User: Here is the target, a DUF3574 domain-containing protein from Bacteroidota: MKKNIYRILPVLFCIALASCATYQRSDLFFGRDIPDGGQVSEQQWKAFSDSVISHFFPEGYTEWNADGRWKDTKTKVTITEPTKVATFFGKPSKQRDVALDSIAQLYIRRFRQQSVLRSDSKTNVQFISKTQ

And here is the starting minibinder, 93 residues long: GIQLTEADARQLLAAVDESGGDLEALERILDEKLGPMLAAKARAAGLNEAGDADAAFAPVEDPKDPSKELTLFIYIVRQADGSFLYTILLRPQ

A model of the two together, with the target as the first chain:
Amino acid sequence: MKKNIYRILPVLFCIALASCATYQRSDLFFGRDIPDGGQVSEQQWKAFSDSVISHFFPEGYTEWNADGRWKDTKTKVTITEPTKVATFFGKPSKQRDVALDSIAQLYIRRFRQQSVLRSDSKTNVQFISKTQ
Amino acid sequence: GIQLTEADARQLLAAVDESGGDLEALERILDEKLGPMLAAKARAAGLNEAGDADAAFAPVEDPKDPSKELTLFIYIVRQADGSFLYTILLRPQ
């Protein structure tokens, strides 16, 4: 009887490890200054968000306004740049990485940016629903 | 949405290849050779007002290695003068 219990334990351990996959929070930071002057307008952002971002994340995402701040190493002046941030929750996957990178690359090309900052963190997610 | 046929995607890929990766050259090639087709697809997709935009995605074969598949992305924006701005990206699968 005791030997049969020990044979089941390794299988349960492997299953438990597979079920410990965590969710990922990803933030994309879209600087809105354009190198030739001007800025990505609210209308231009809405069009990009509604078409490109919504295509890759039809299940939803959160966007918010922020200010990017950094010190110019030559002038020593603090630069402030209006910034859109998009936040995505999901399980890590190659398809998810391609989607996030595709969004970033399309923004870079469309608005002649140098880069889009991506930040990833492991997280837990729960939808809290109203009670019956 | 913007509907790309397999033939449309091949024409877009050929334009990217002809451009040699030069963005300004690609914009000229798209305007000269593919502009009417892309504009028709954008109008059919409902891009009727300035600022309207949409994207399309299609698989294409890597011209350097036909056993490999790329994804072609195109982003189309209707401009204030009624013209369209096109942005293309190629990505490995």
């Amino acid at each position: 009887m005791k030997k049969n219990i020990y044979r089941i334990l390794p299988v349960l351990f492997c299953i438990a490890l597979a079920s410990c996959a965590t969710y990922q929070r990803s933030d994309l930071f879209f600087g809105r200054d354009i190198p030739d002057g001007g800025q990505v307008s609210e209308q231009q952002w809405k069009a990009f968000s509604d078409s490109v971002i919504s295509h890759f994340f039809p299940e939803g995402y959160t966007e918010w306004n922020a200010d990017g701040r950094w010190k110019d190493t030559k002038t020593k002046v603090t630069i402030t740049e209006p910034t859109k941030v998009a936040t995505f929750f999901g399980k890590p996957s190659k398809q998810r990485d391609v989607a996030l990178d595709s969004i970033a690359q399309l923004y870079i090309r469309r608005f002649r940016q140098q880069s889009v900052l991506r930040s990833d963190s492991k997280t837990n997610v729960q939808f809290i629903s109203k009670t019956q | 949405g913007i509907q790309l046929t397999e033939a449309d995607a091949r024409q877009l890929l050929a334009a990217v290849d002809e451009s040699g990766g030069d963005l300004e050259a690609l914009e000229r090639i798209l305007d000269e050779k593919l502009g009417p087709m892309l504009a028709a697809k954008a109008r059919a997709a409902g891009l009727n007002e300035a600022g309207d935009a949409d994207a399309a995605f299609a698989p294409v074969e890597d011209p350097k290695d036909p056993s490999k598949e790329l994804t072609l992305f195109i982003y189309i924006v209707r401009q204030a003068d009624g013209s369209f701005l096109y942005t293309i990206l190629l990505r490995p699968q």

Where is the site?

Reply: It is a helical surface of the target that includes Phe48, Val52, Phe56, Leu106, Arg109 and Arg110. All structures and binding effects here are computed, and would need experiments to confirm them. Each mutant is compared with the parent, the best design so far.

User: Does the binder's Leu85→Glu mutant hold the target more tightly?

Reply: Yes, by prediction, and it becomes the parent. The starting design cannot be placed reliably, whereas this one can, with Glu85 on strand 3 grazing target Arg110. A negative charge plausibly suits that positive neighbour.

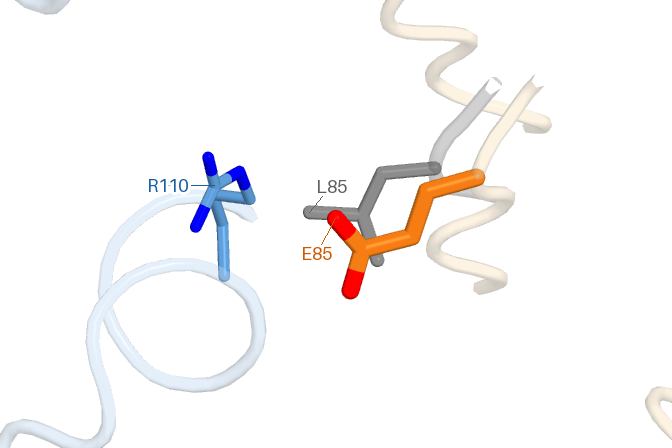
Leu85→Glu near target Arg110, with the old side chain gray, the new orange and target residues blue. Dashes in these pictures mark polar contacts in a single prediction; the text follows the consensus of the predictions, so the two can differ.

User: Will Tyr75→Val let the binder engage more strongly?

Reply: No, much less strongly in the model. Tyr75, on strand 2, hydrogen-bonds to the target's Phe48 backbone and rests against Phe48, Val52, Leu106 and Arg110. With valine, probably too short to span that patch, no dependable pose emerges.

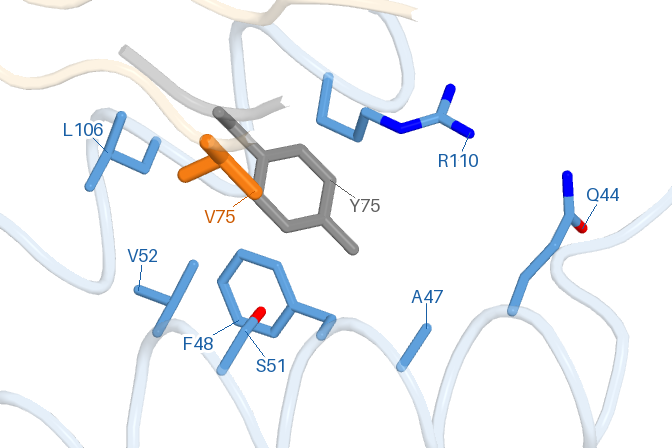
Tyr75→Val amid target Phe48, Val52, Leu106 and Arg110.

User: Does Ala50→Gln reduce binding?

Reply: Yes, predicted binding falls. Ala50, in a binder loop, makes a backbone hydrogen bond to target Gln43. Glutamine leaves the binder's placement uncertain, perhaps because the loop prefers a small residue.

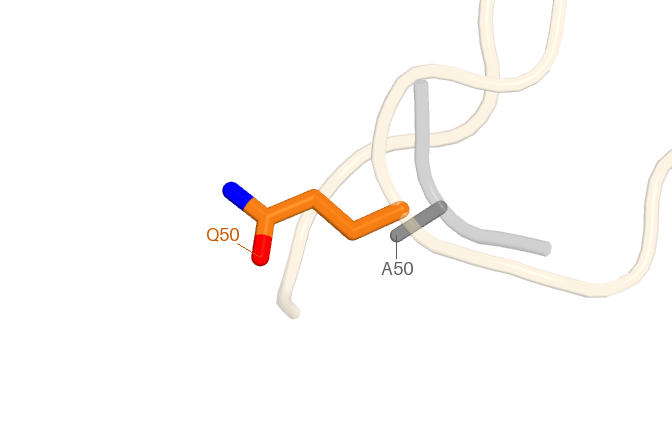
Ala50→Gln, with no target residue close enough to draw.

User: True or false: Glu27→Asp would boost affinity.

Reply: False; computed affinity goes down. Glu27, on helix 2, brushes target Arg109, while the shorter aspartate keeps no stable contact. Binder Glu85 gains a salt bridge to target Arg110, and target Leu106 trades binder Tyr75 for Phe73. These mixed shifts leave the cause unclear.

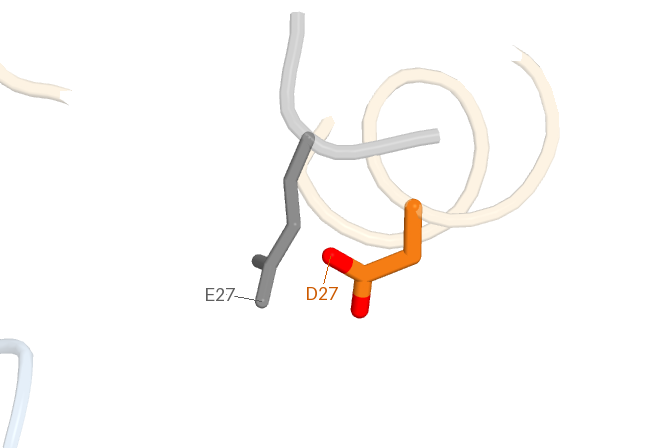
Glu27→Asp, with the parent laid onto the new pose and no target residue in range.

User: Does the Glu27→Arg mutant hold on more tightly?

Reply: Seemingly not; its modelled grip loosens. The light contact with target Arg109 disappears, and target Leu106 again passes from binder Tyr75 to Phe73. Both glutamate's length and its charge may matter here.

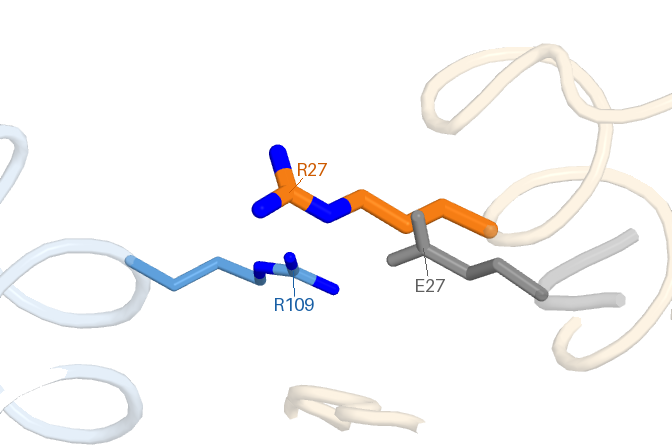
Glu27→Arg near target Arg109.

User: Will Ile88→Pro strengthen engagement?

Reply: Yes, it is predicted to, and Pro88 is carried forward. Either residue hydrogen-bonds to target Arg109 through the strand 3 backbone. The gains lie elsewhere: the binder's Leu23 backbone bonds to target Arg109, its Glu85 forms a salt bridge with target Arg110, and its Arg91 hydrogen-bonds to target Ser102. Proline's rigidity may hold the backbone in a helpful shape.

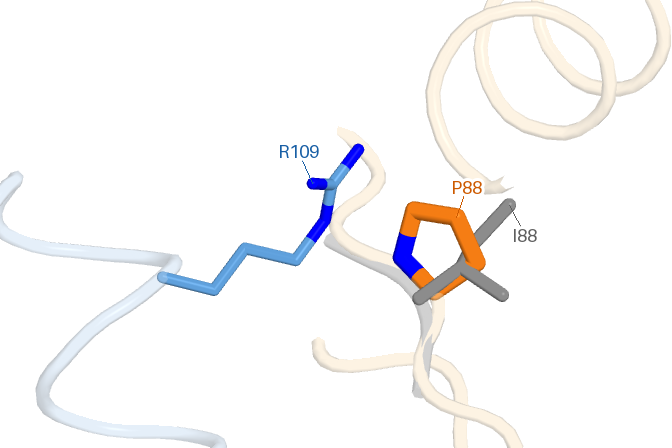
Ile88→Pro beside target Arg109.

User: Does Glu24→Asp reduce binding?

Reply: No, it increases predicted binding, making this the new parent. Glu24, on helix 2, only skims target Arg109, whereas Asp24 forms a salt bridge with it. The shorter side chain apparently positions the same charge better.

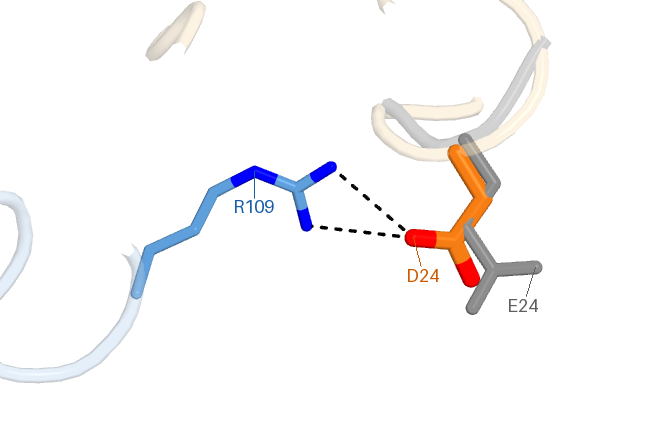
Glu24→Asp beside target Arg109.

User: True or false: Tyr75→Lys would raise affinity.

Reply: False; expected affinity drops sharply. Without tyrosine's hydrogen bond and packing around target Phe48, the binder has no trustworthy placement. A flexible, charged chain is probably a poor substitute for a ring between the target's hydrophobic residues and Arg110.

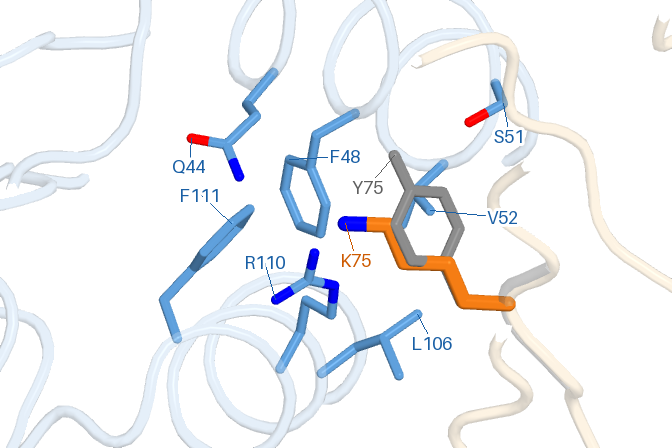
Tyr75→Lys laid onto the parent's pose, near target Phe48, Val52, Leu106 and Arg110.

User: Does the Ala50→His mutant grip more tightly?

Reply: Seemingly not; its computed hold weakens. The backbone bond to target Gln43 fades to a glancing contact, and binder Arg91 loses its bond to target Ser102. As with glutamine, extra bulk may disturb the loop.

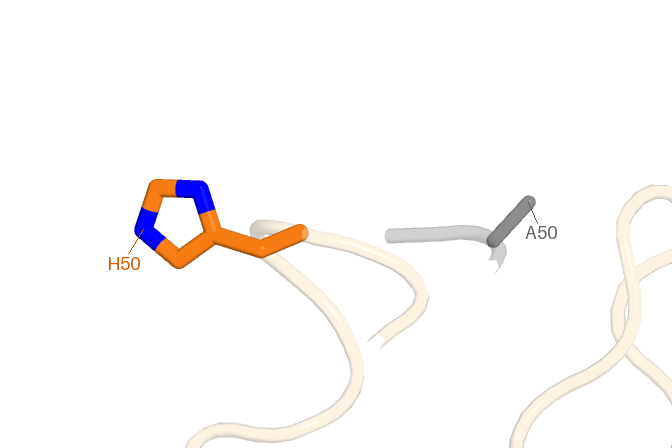
Ala50→His, with the parent laid onto the new pose and no target residue in range.

User: Will Thr87→Trp make the binder engage more strongly?

Reply: No, far less strongly, by prediction. Both side chains lie against target Arg109 and Arg110, and binder Phe73 even gains contact with target Val52. However, binder Leu23 and Pro88 lose their backbone bonds to Arg109, suggesting that the large ring on strand 3 displaces that arginine.

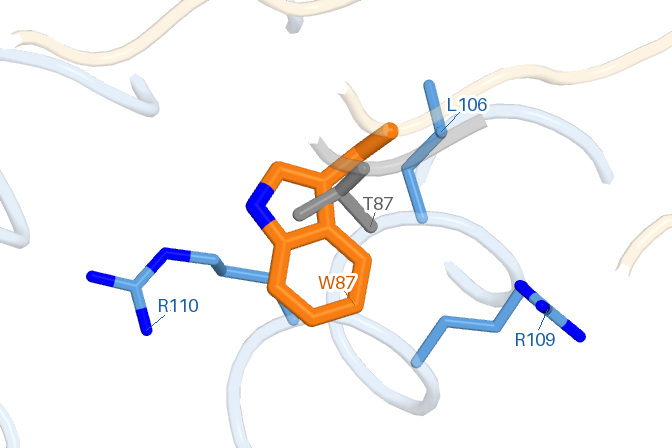
Thr87→Trp with target Leu106, Arg109 and Arg110.

User: Does Glu85→Tyr reduce binding?

Reply: Yes, modelled binding falls steeply. Tyrosine leans on target Arg110 but cannot replace the salt bridge, and binder Pro88 loses its bond to target Arg109. Charge seems to count for more than packing here.

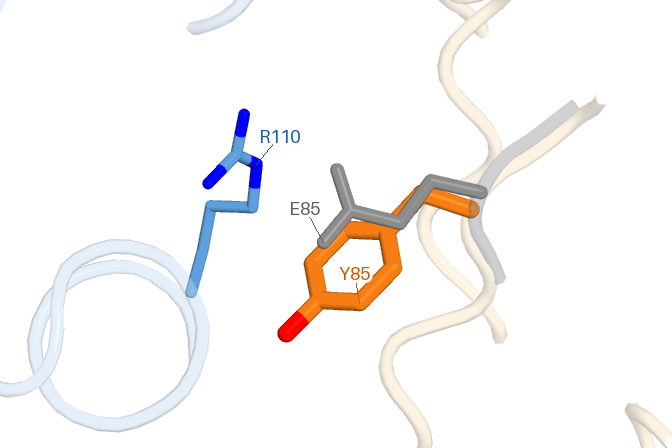
Glu85→Tyr beside target Arg110.

User: True or false: Leu89→His would boost affinity.

Reply: False; predicted affinity goes far down. Leu89, on strand 3, nestles against target Gln105 and Leu106. Histidine keeps those contacts and hydrogen-bonds to target Ser102, but binder Arg91 loses its bond to that serine, and Pro88 its bond to target Arg109. A polar ring may sit poorly beside the target's leucine.

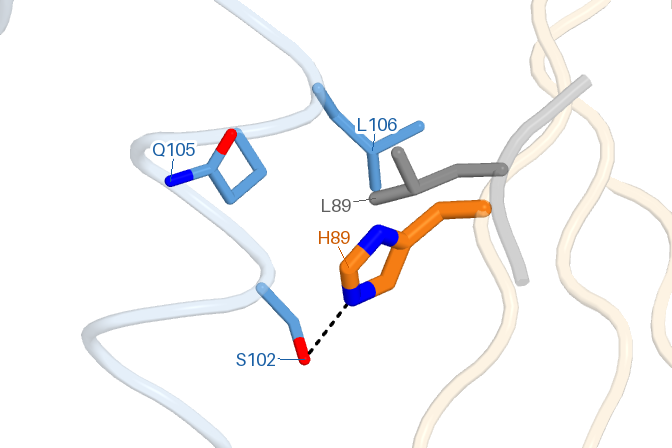
Leu89→His with target Ser102, Gln105 and Leu106.

User: Does the Leu89→Asn mutant hold on more tightly?

Reply: Seemingly not; its predicted grip loosens greatly. Asparagine still meets target Leu106 but gives up Gln105, and binder Pro88 again loses its backbone bond. Both polar replacements point to a need for hydrophobic bulk here.

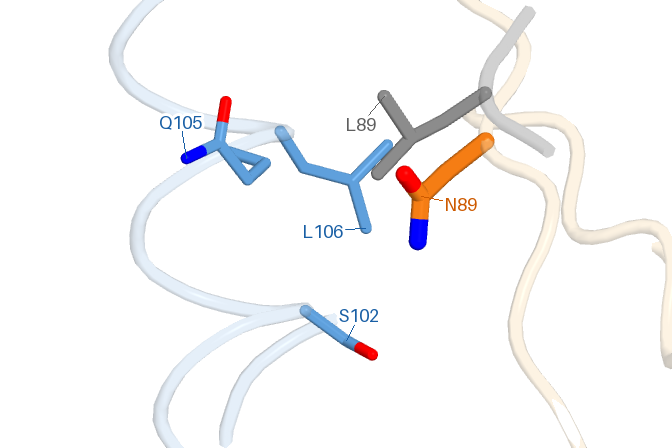
Leu89→Asn with target Ser102, Gln105 and Leu106.

User: Will Arg91→Ile let the binder engage more strongly?

Reply: Yes, far more strongly in the model, and this becomes the parent. Arg91, on strand 3, makes a salt bridge to target Asp101 and a hydrogen bond to Ser102. Isoleucine gives up both, stays against Ser102 and reaches target Phe56. Binder Ala53 gains a backbone bond to target Ser51, while binder Phe73 and Tyr75 add packing with target Val52 and Ser51, respectively. A closer hydrophobic fit seems to outweigh the losses, which include binder Pro88's bond to target Arg109.

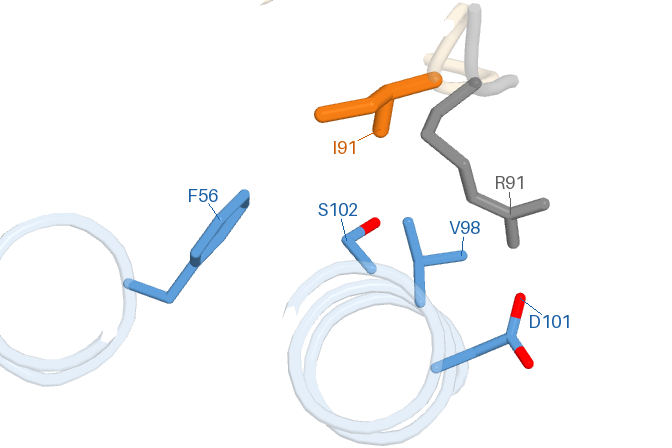
Arg91→Ile among target Phe56, Val98, Asp101 and Ser102.

User: Does Ile91→Thr reduce binding?

Reply: Yes, computed binding declines. Threonine loses target Phe56 and only grazes Val98 and Ser102, while binder Ala53 and Tyr75 lose their hold on target Ser51. It is probably too polar for this spot.

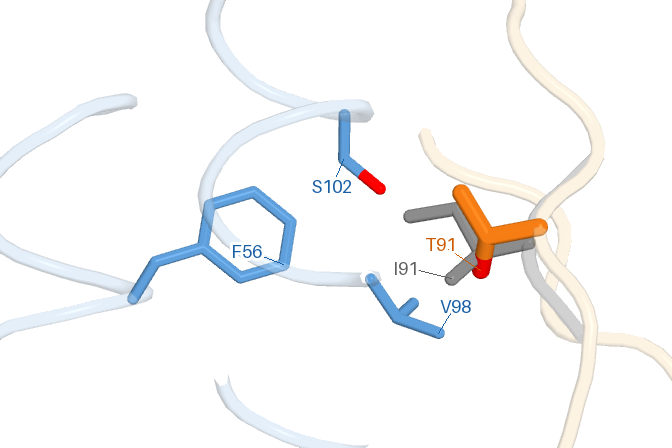
Ile91→Thr with target Phe56, Val98 and Ser102.

User: True or false: Ile91→Val would raise affinity.

Reply: False; expected affinity stays about level, so Ile91 remains. Valine keeps target Phe56, though its packing with Ser102 lapses, as does that of binder Pro92 with target Val98. Since valine and threonine are similar in size, hydrophobic contact with Phe56 looks like the important feature.

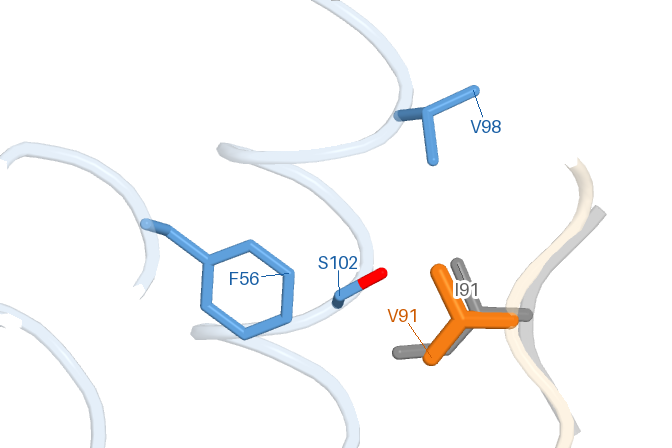
Ile91→Val with target Phe56, Val98 and Ser102.

User: Does the Glu85→Arg mutant hold the target more tightly?

Reply: Seemingly not; its modelled grip is much looser. Arginine still lies against target Arg110, but the salt bridge gives way to a positive charge near target Arg110 and Arg112, which likely repel it. Binder Pro92 also loses target Val98.

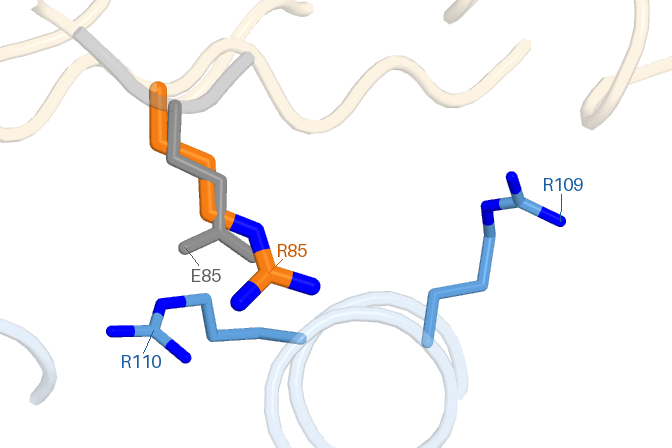
Glu85→Arg near target Arg109 and Arg110.

User: Will Tyr75→Phe make the binder engage more strongly?

Reply: No, about as strongly by prediction, so the parent keeps tyrosine. Phenylalanine loses the hydrogen bond but retains packing with target Phe48, Ser51, Val52 and Arg110, and both it and binder Ala53 pick up target Ala47. The ring appears to matter more than the hydroxyl.

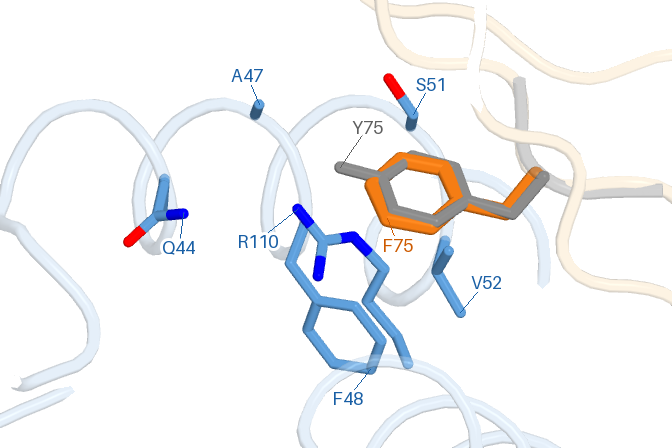
Tyr75→Phe amid target Ala47, Phe48, Ser51, Val52 and Arg110.

User: Which design ranks best overall?

Reply: The one combining Leu85→Glu, Ile88→Pro, Glu24→Asp and Arg91→Ile. It ranks far above the start and has a confidently predicted interface. Its sequence is: GIQLTEADARQLLAAVDESGGDLDALERILDEKLGPMLAAKARAAGLNEAGDADAAFAPVEDPKDPSKELTLFIYIVRQADGSFEYTPLLIPQ

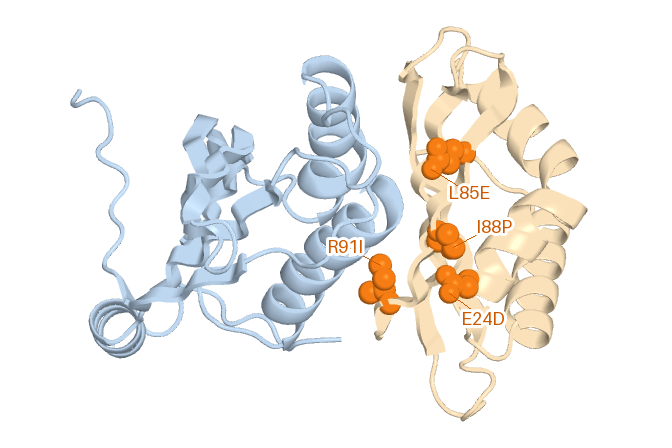
The final complex, with the target pale blue, the binder pale orange and side chains that differ from the start as orange spheres.

User: What does this target want from a binder?

Reply: The predictions favor strands that lay hydrophobic side chains across its helices. That means a tyrosine or phenylalanine at binder position 75 against target Phe48 and Val52, leucine at 89 against target Leu106, and isoleucine or valine at 91 against target Phe56. Binder Phe73 adds to this patch, though no mutant tests it.

They also favor acidic partners for the target's arginines: binder Glu85 for Arg110, and binder Asp24 and Glu27 for Arg109, all salt-bridged in the best design. Length appears to matter as well as charge, since swapping glutamate for aspartate helps at 24 and hurts at 27. Proline at 88 seems to help indirectly.

On the binder, the predictions disfavor losing the ring at 75 or the negative charge at 85, placing polar residues at 89 or 91, and adding bulk at 50 or 87.